# Mutating a nanobody against a CdiI immunity protein

The surface covered by the binder is a mostly helical patch of a CdiI immunity protein domain-containing protein from Enterobacterales, where hydrophobic side chains lie among charged ones. The binder is a 113-residue nanobody, numbered sequentially rather than by an antibody scheme. Every structure and binding outcome described here is computed, not measured.

Target sequence, possibly one domain of the protein: MSYLLRCYFNQDFEVLFGNADETLAAYKATETVEERLQMKAEIDYLLALSLPDDELQDILLNKIDCNYYYPNEWSSSEEWLRHIYKQMN

Starting nanobody: QVQLQESGGGLVQPGGSLRLSCAASGTTLENNGQGWYRQAPGKERELVASIFSTGNTLYAESVEGRFTISRDNVKNTLYLQMNSLKPEDTAMYYCRDYYDGSWGQGTQVTVSS

Folding the sequences together gives this model.
């Protein structure tokens, strides 16, 4: 998951890939099944911790440095993570 | 609609064993992550064990070596095998599917002499 957010949702992602869902599609089309399963397991770990949304948001936007400001489109960080998770199936 | 149904709780003496089940409908557990949580009266719900999409597992320190999480993909059922039970394991136990965020209704485990 950190790899997805750092490398695909970088500061140029809209020029490179398009919107958020197009960026996810590029990741899915480019990366191995093994990488996608590892990314899903990282999401599982974060969801398992049941963190307050402000803590999870800080992790995704600040510590990992995701350049897609998903709070404008998603009601919570967990909802966005579940969306990513569902797109990989 | 997604439903998770826990069962297998009950009253057991210290040192005893129980196996909890979580039967899922309206969602598929295979290739997704799930967990067991517990909540004792007056305490916050806490993570007990997870099984991740990769099949890797994670346990709370307090239960490691005594509890085993597993999944039967044919029956679409999550399990928690609980051995060497202690009074502090007394709680309502819940299963959760991380894919859709669903919770079960809970099954009570009471460890008392």
């Amino acid at each position: 998951m950190s790899y997805l957010l750092r490398c695909y949702f970088n500061q140029d992602f809209e020029v490179l890939f398009g919107n958020a869902d197009e960026t996810l599609a590029a990741y899915k089309a480019t990366e191995t099944v093994e990488e996608r399963l590892q990314m899903k397991a990282e999401i599982d770990y974060l969801l398992a911790l049941s963190l307050p949304d402000d803590e999870l948001q800080d992790i995704l936007l600040n510590k990992i440095d995701c350049n897609y400001y998903y709070p404008n489109e998603w009601s919570s960080s967990e909802e966005w993570l579940r969306h990513i998770y569902k797109q990989m199936n | 609609q997604v439903q998770l149904q826990e069962s297998g709780g009950g009253l057991v003496q210290p040192g005893g064993s129980l196996r909890l089940s979580c039967a899922a409908s309206g969602t598929t557990l295979e290739n997704n992550g799930q967990g067991w949580y517990r909540q004792a009266p007056g305490k916050e719900r806490e993570l007990v064990a997870s099984i991740f999409s990769t099949g890797n597992t994670l346990y709370a320190e307090s239960v490691e070596g005594r509890f085993t999480i597993s999944r039967d993909n044919v029956k679409n059922t999550l399990y928690l095998q609980m051995n060497s039970l202690k009074p502090e394991d007394t709680a309502m136990y819940y299963c959760r599917d991380y894919y859709d965020g669903s919770w079960g209704q809970g099954t009570q485990v009471t460890v008392s002499s």

One part of the patch runs from target Leu37 to Ser50, and another from Glu78 to Lys86. The nanobody's CDR2 lies mainly against the first, while CDR1 and CDR3 reach both. Each candidate is compared with the parent, the best design up to that point.

## Tyrosine in place of Gly33

Binder Gly33, in CDR1, makes a backbone hydrogen bond to target Tyr85. With tyrosine here, predicted binding is much weaker, and no reliable pose emerges. A backbone that sits so close to the target probably leaves no room for a ring.

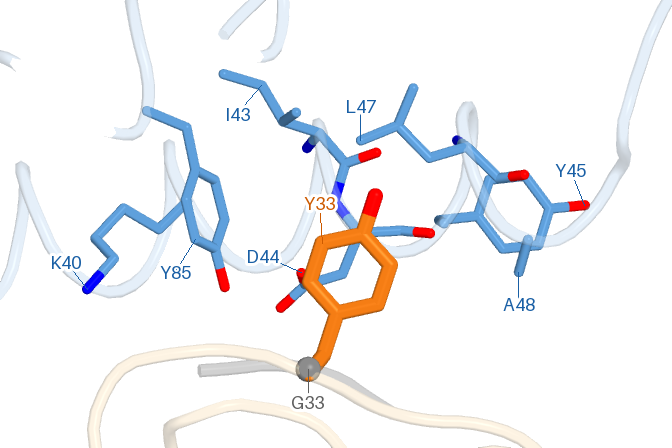
Tyrosine in place of Gly33, overlaid on the parent's pose near target Asp44, Ala48 and Tyr85, with the old residue in gray, the new in orange and the target's in blue. Dashes in these pictures mark polar contacts in a single prediction; the text goes by what most predictions agree on, which may be fewer bonds.

## Phenylalanine in place of Tyr99

In CDR3, Tyr99 rests against target Tyr85 and Lys86. Phenylalanine leaves predicted affinity essentially unchanged, and the parent stays. The new ring meets the same residues, which suggests that the hydroxyl adds little.

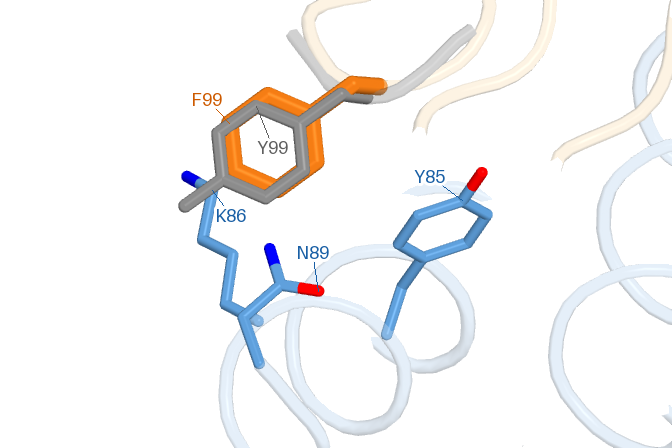
Phenylalanine in place of Tyr99, with target Tyr85, Lys86 and Asn89.

## Tryptophan in place of Asp100

Asp100 of CDR3 only grazes target Arg82. The tryptophan candidate underperforms badly in silico and has no dependable pose. So faint a contact does not explain the result, though losing a negative charge near the arginine or distorting the loop could contribute.

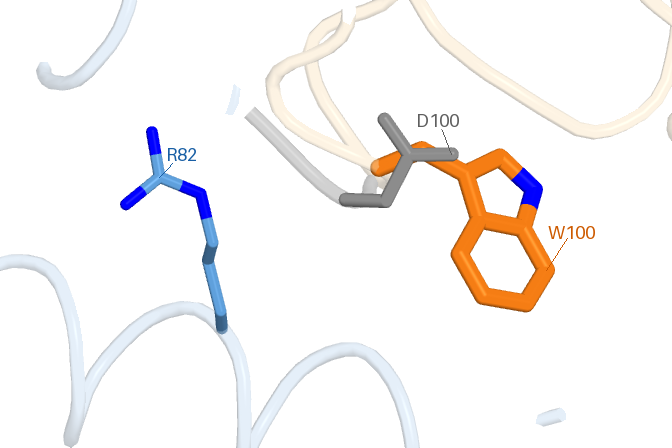
Tryptophan in place of Asp100, with target Arg82.

## Asparagine in place of Tyr99

This mutation replaces the binder ring lying on target Tyr85 and Lys86 with a short amide. The result is a large predicted loss, and the complex cannot be modelled with confidence. Since phenylalanine is tolerated, the likely cause is the loss of nonpolar surface against the target's ring and the lysine's hydrocarbon stem.

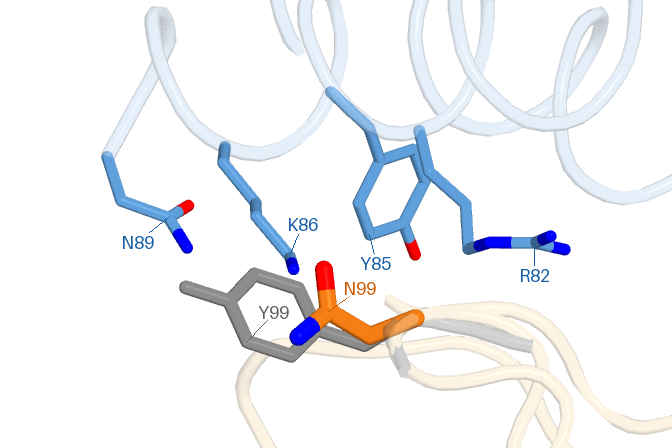
Asparagine in place of Tyr99, overlaid on the parent's pose beside target Arg82, Tyr85, Lys86 and Asn89.

## Isoleucine in place of Tyr98

Tyr98, also in CDR3, lies across target Asp44, Leu47 and Ala48. Isoleucine is computed to be strongly unfavorable, with no trustworthy pose. Hydrophobicity alone seems insufficient: a short, branched side chain probably cannot cover this stretch of helix as a broad ring does.

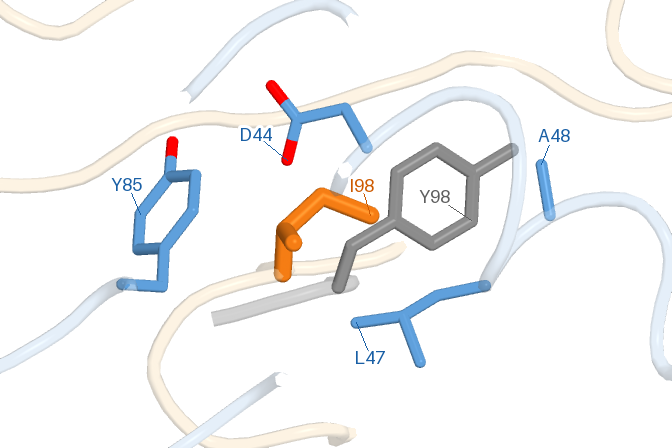
Isoleucine in place of Tyr98, with target Asp44, Leu47, Ala48 and Tyr85.

## Glycine in place of Asn56

Asn56 of CDR2 has no lasting contact with the target. Predicted binding is about the same with glycine, so the parent is retained. Glycine also stays clear of the target, consistent with a position outside the interface.

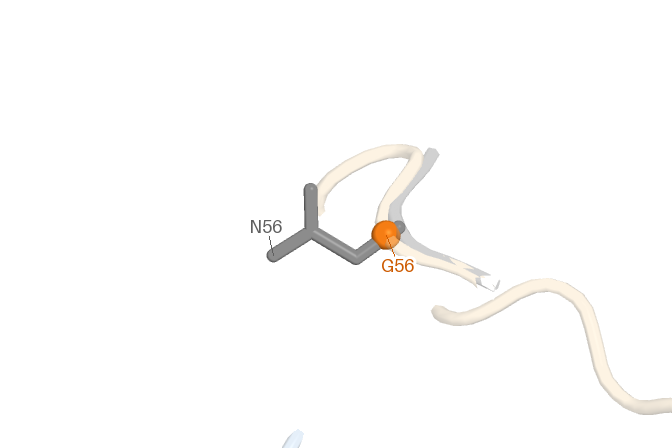
Glycine in place of Asn56, with no target residue near enough to draw.

## Leucine in place of Arg96

Arg96 of CDR3 hydrogen-bonds to target Ser50 and the backbone of target Leu47. It also forms a salt bridge with Glu78, while lying near the like charge of Arg82. Predicted affinity is far lower with leucine, and the pose becomes uncertain. Leucine can make none of these polar side-chain interactions, which apparently outweighs any relief from repulsion.

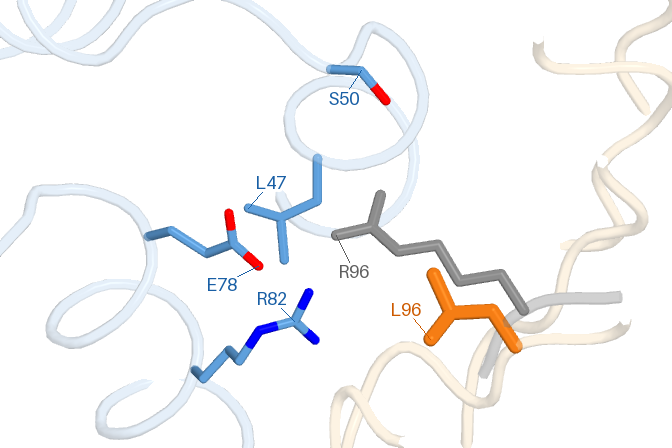
Leucine in place of Arg96, with target Leu47, Ser50, Glu78 and Arg82.

## Leucine in place of Phe52

In CDR2, Phe52 sits against target Asp44 and Tyr45. The leucine candidate outperforms the parent in silico and replaces it.

Leu52 keeps the contact with Asp44 but meets Ala41 instead of Tyr45. Binder Ser53 gains a hydrogen bond to target Tyr85 and gives up its bond to the Ala41 backbone, while binder Arg96 loses its bond to Ser50. The smaller, more flexible side chain may let CDR2 settle better on the helix, although these mixed changes offer no single explanation.

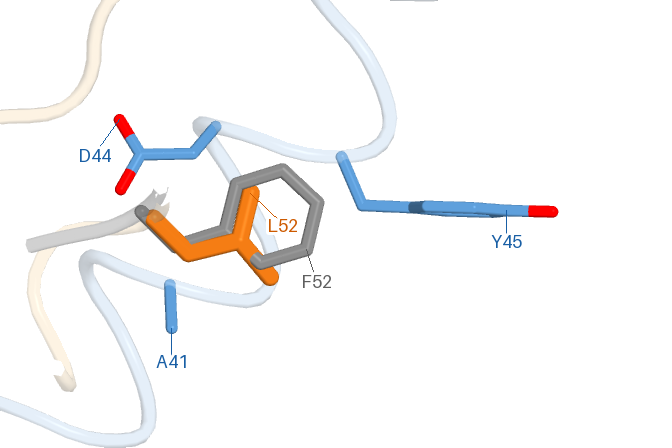
Leucine in place of Phe52, with target Ala41, Asp44 and Tyr45.

## Methionine in place of Tyr99

In the Leu52 parent, Tyr99 still lies on target Tyr85 and Lys86. Methionine brings a predicted gain and is carried forward.

Met99 covers the same residues and adds a backbone hydrogen bond to target Arg82, and binder Arg96 recovers its bond to Ser50. Taken with the phenylalanine and asparagine results, this suggests that the position needs a sizeable nonpolar group, which need not be aromatic. Methionine's flexibility may help the CDR3 backbone approach the target.

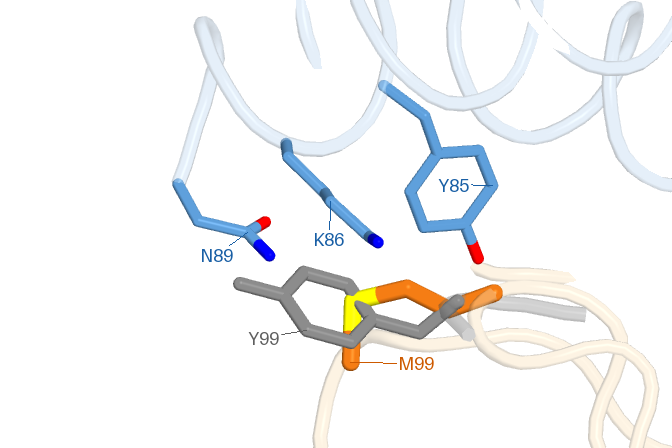
Methionine in place of Tyr99, with target Tyr85, Lys86 and Asn89.

## Arginine in place of Gly33

Gly33 holds the CDR1 backbone against target Tyr85 through a hydrogen bond. Arginine makes predicted binding much weaker and leaves the nanobody without a well-defined placement. Target Asp44 is nearby and could in principle pair with the charge, but there is probably no space for the side chain.

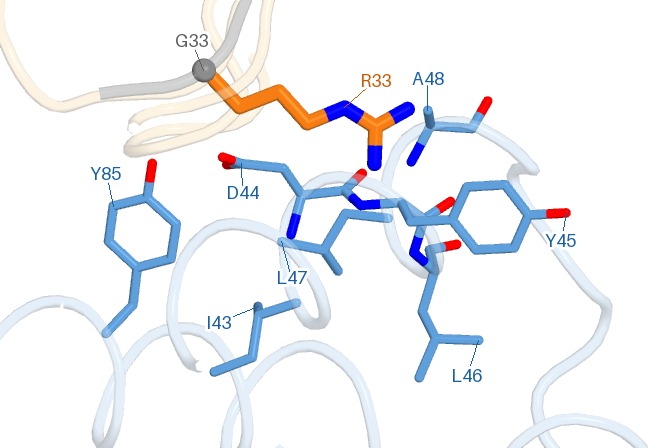
Arginine in place of Gly33, overlaid on the parent's pose among target residues including Asp44, Leu47 and Tyr85.

## Phenylalanine in place of Gly33

Here a nonpolar ring replaces the glycine whose backbone bonds to target Tyr85. A large predicted loss follows, again without a credible pose. Polar, charged and nonpolar side chains have now fared alike, which points to crowding or backbone shape as the cause.

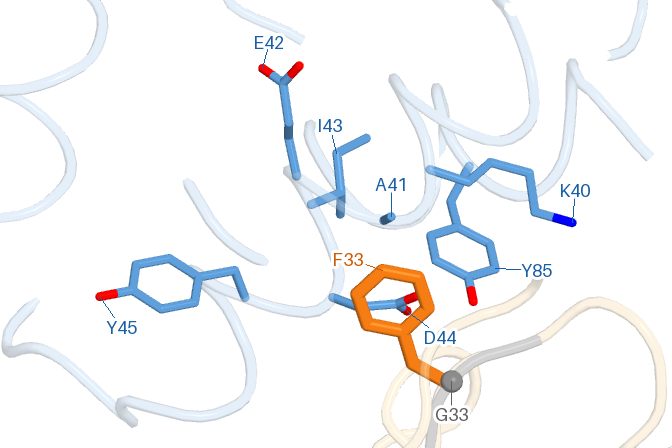
Phenylalanine in place of Gly33, overlaid on the parent's pose among target residues including Lys40, Asp44 and Tyr85.

## Alanine in place of Leu52

Binder Leu52 nestles against target Ala41 and Asp44. Trimming it to alanine is computed to be unfavorable, and leucine stays.

Ala52 touches the same residues, and the binder's own Leu47 now contacts target Ala48. In CDR3, however, Arg96 loses its hydrogen bonds to target Ser50 and the target Leu47 backbone, and Tyr98 loses a backbone bond to target Arg82. A methyl group may fill too little space to keep the nanobody seated, so an intermediate size appears to suit position 52.

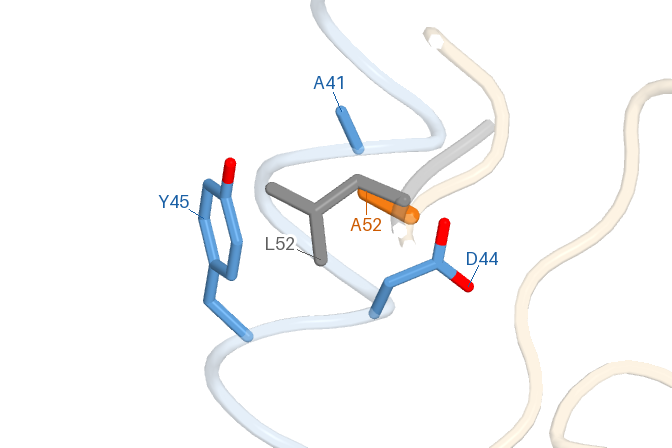
Alanine in place of Leu52, with target Ala41, Asp44 and Tyr45.

## Alanine in place of Ser53

Ser53 of CDR2 leans on target Lys40. Its backbone hydrogen-bonds to Asp44, and its hydroxyl to Asp44 and Tyr85. With alanine, predicted affinity is higher, and this candidate becomes the parent.

Ala53 keeps the Lys40 contact and the backbone bond, losing only the hydroxyl's interactions. The contacts alone do not account for the gain. Possibly those bonds fail to repay the cost of removing water from the hydroxyl, and a methyl fits better beside the lysine's stem.

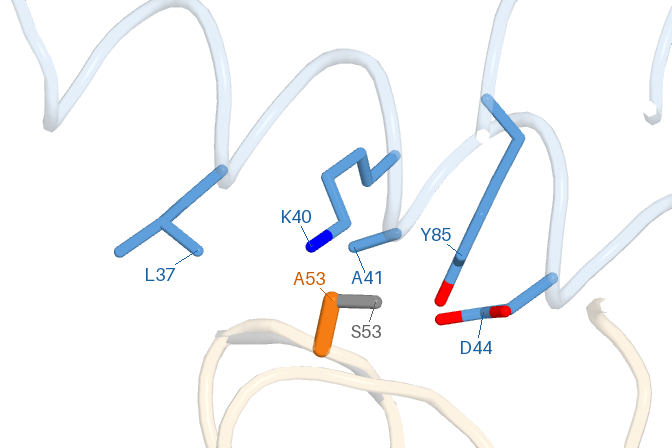
Alanine in place of Ser53, with target Leu37, Lys40, Ala41, Asp44 and Tyr85.

## Alanine in place of Gly33

This mutation adds just a methyl group where the CDR1 backbone bonds to target Tyr85. The candidate underperforms the parent by a wide margin in silico and yields no reliable pose. Either the gap admits no side chain at all, or the loop needs a conformation that glycine adopts far more easily than other residues.

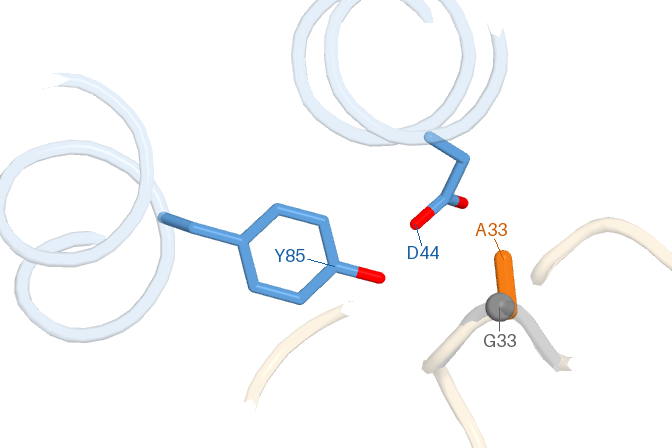
Alanine in place of Gly33, overlaid on the parent's pose beside target Asp44 and Tyr85.

## Glycine in place of Asn56, with Leu52, Ala53 and Met99

In the current parent, binder Asn56 still makes no steady contact. Glycine again has no appreciable effect on predicted binding and is not adopted. It too remains away from the target, so the nearby CDR2 mutations do not seem to have drawn this position into the interface.

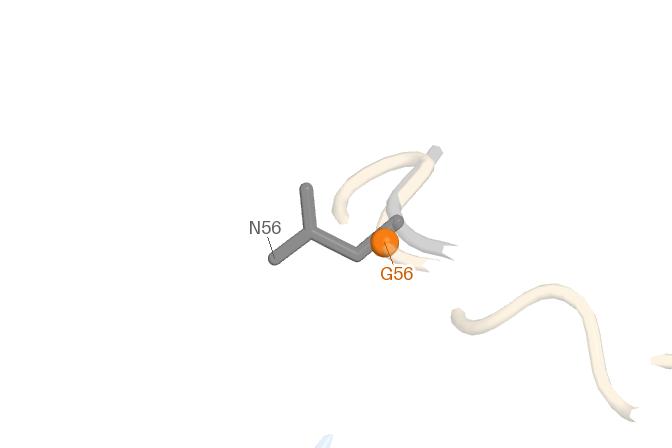
Glycine in place of Asn56, with no target residue within drawing range.

## Arginine in place of Ala53

Binder Ala53 touches target Lys40 and bonds through its backbone to Asp44. Predicted binding is far weaker with arginine, and the parent stands.

The nanobody is modelled in a different pose, where Arg53 lies against target Tyr3, makes a backbone hydrogen bond to it and forms a salt bridge with Glu35. The original site, which accepts serine and alanine, probably cannot hold a long, positive side chain next to Lys40. The new salt bridge shows that an attractive contact can appear in a design predicted to be poorer overall.

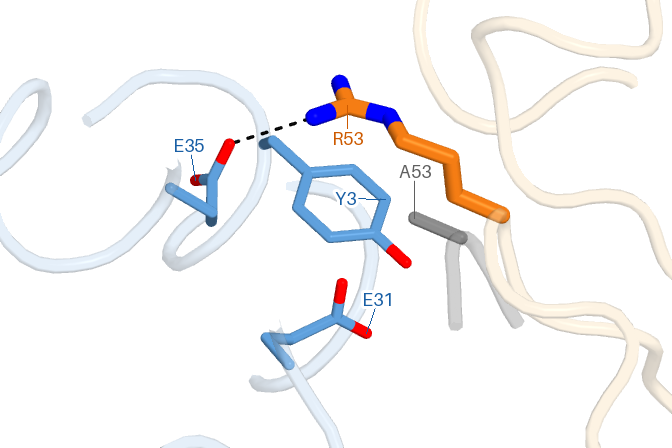
Arginine in place of Ala53, with the parent overlaid on the new pose beside target Tyr3, Glu31 and Glu35.

## The resulting design

The best design carries leucine in place of Phe52, alanine in place of Ser53 and methionine in place of Tyr99. Its predicted binding is much stronger than the starting nanobody's, and its interface is modelled with confidence.

Final sequence: QVQLQESGGGLVQPGGSLRLSCAASGTTLENNGQGWYRQAPGKERELVASILATGNTLYAESVEGRFTISRDNVKNTLYLQMNSLKPEDTAMYYCRDYMDGSWGQGTQVTVSS

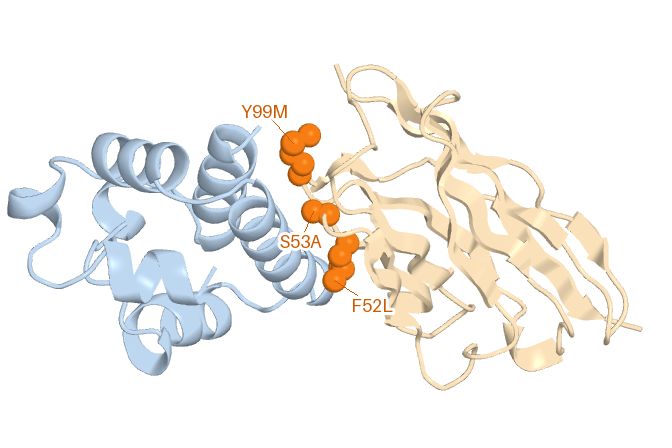
The whole final complex, with the target in pale blue, the binder in pale orange and the mutated side chains as orange spheres.

## What the predictions favor on this surface

Along the target helix bearing Lys40, Ala41 and Asp44, the predictions favor compact, nonpolar side chains in CDR2. Leucine suits binder position 52 better than phenylalanine or alanine, and alanine suits position 53 better than serine or arginine.

In CDR3, they favor the broad ring of Tyr98 over target Asp44, Leu47 and Ala48, and a long nonpolar side chain at 99 against target Tyr85 and Lys86, with methionine the best of those tried. Binder Arg96 supplies hydrogen bonds to target Ser50 and the target Leu47 backbone. Its initial salt bridge with Glu78 is absent from the final model, so that pairing appears dispensable.

In CDR1, they favor only glycine at 33, whose backbone bonds to target Tyr85. Binder Asn31, Asn32, Tyr37, Thr54 and Leu58 also contact the target, but their preferences are untested. Position 56 accepts asparagine or glycine equally.

The predictions argue against adding a side chain at 33, arginine at 53, leucine at 96, isoleucine at 98, a short polar residue at 99 and tryptophan at 100. Overall, they favor side chains sized to fit closely against the helices while preserving the hydrogen bonds that involve backbone atoms.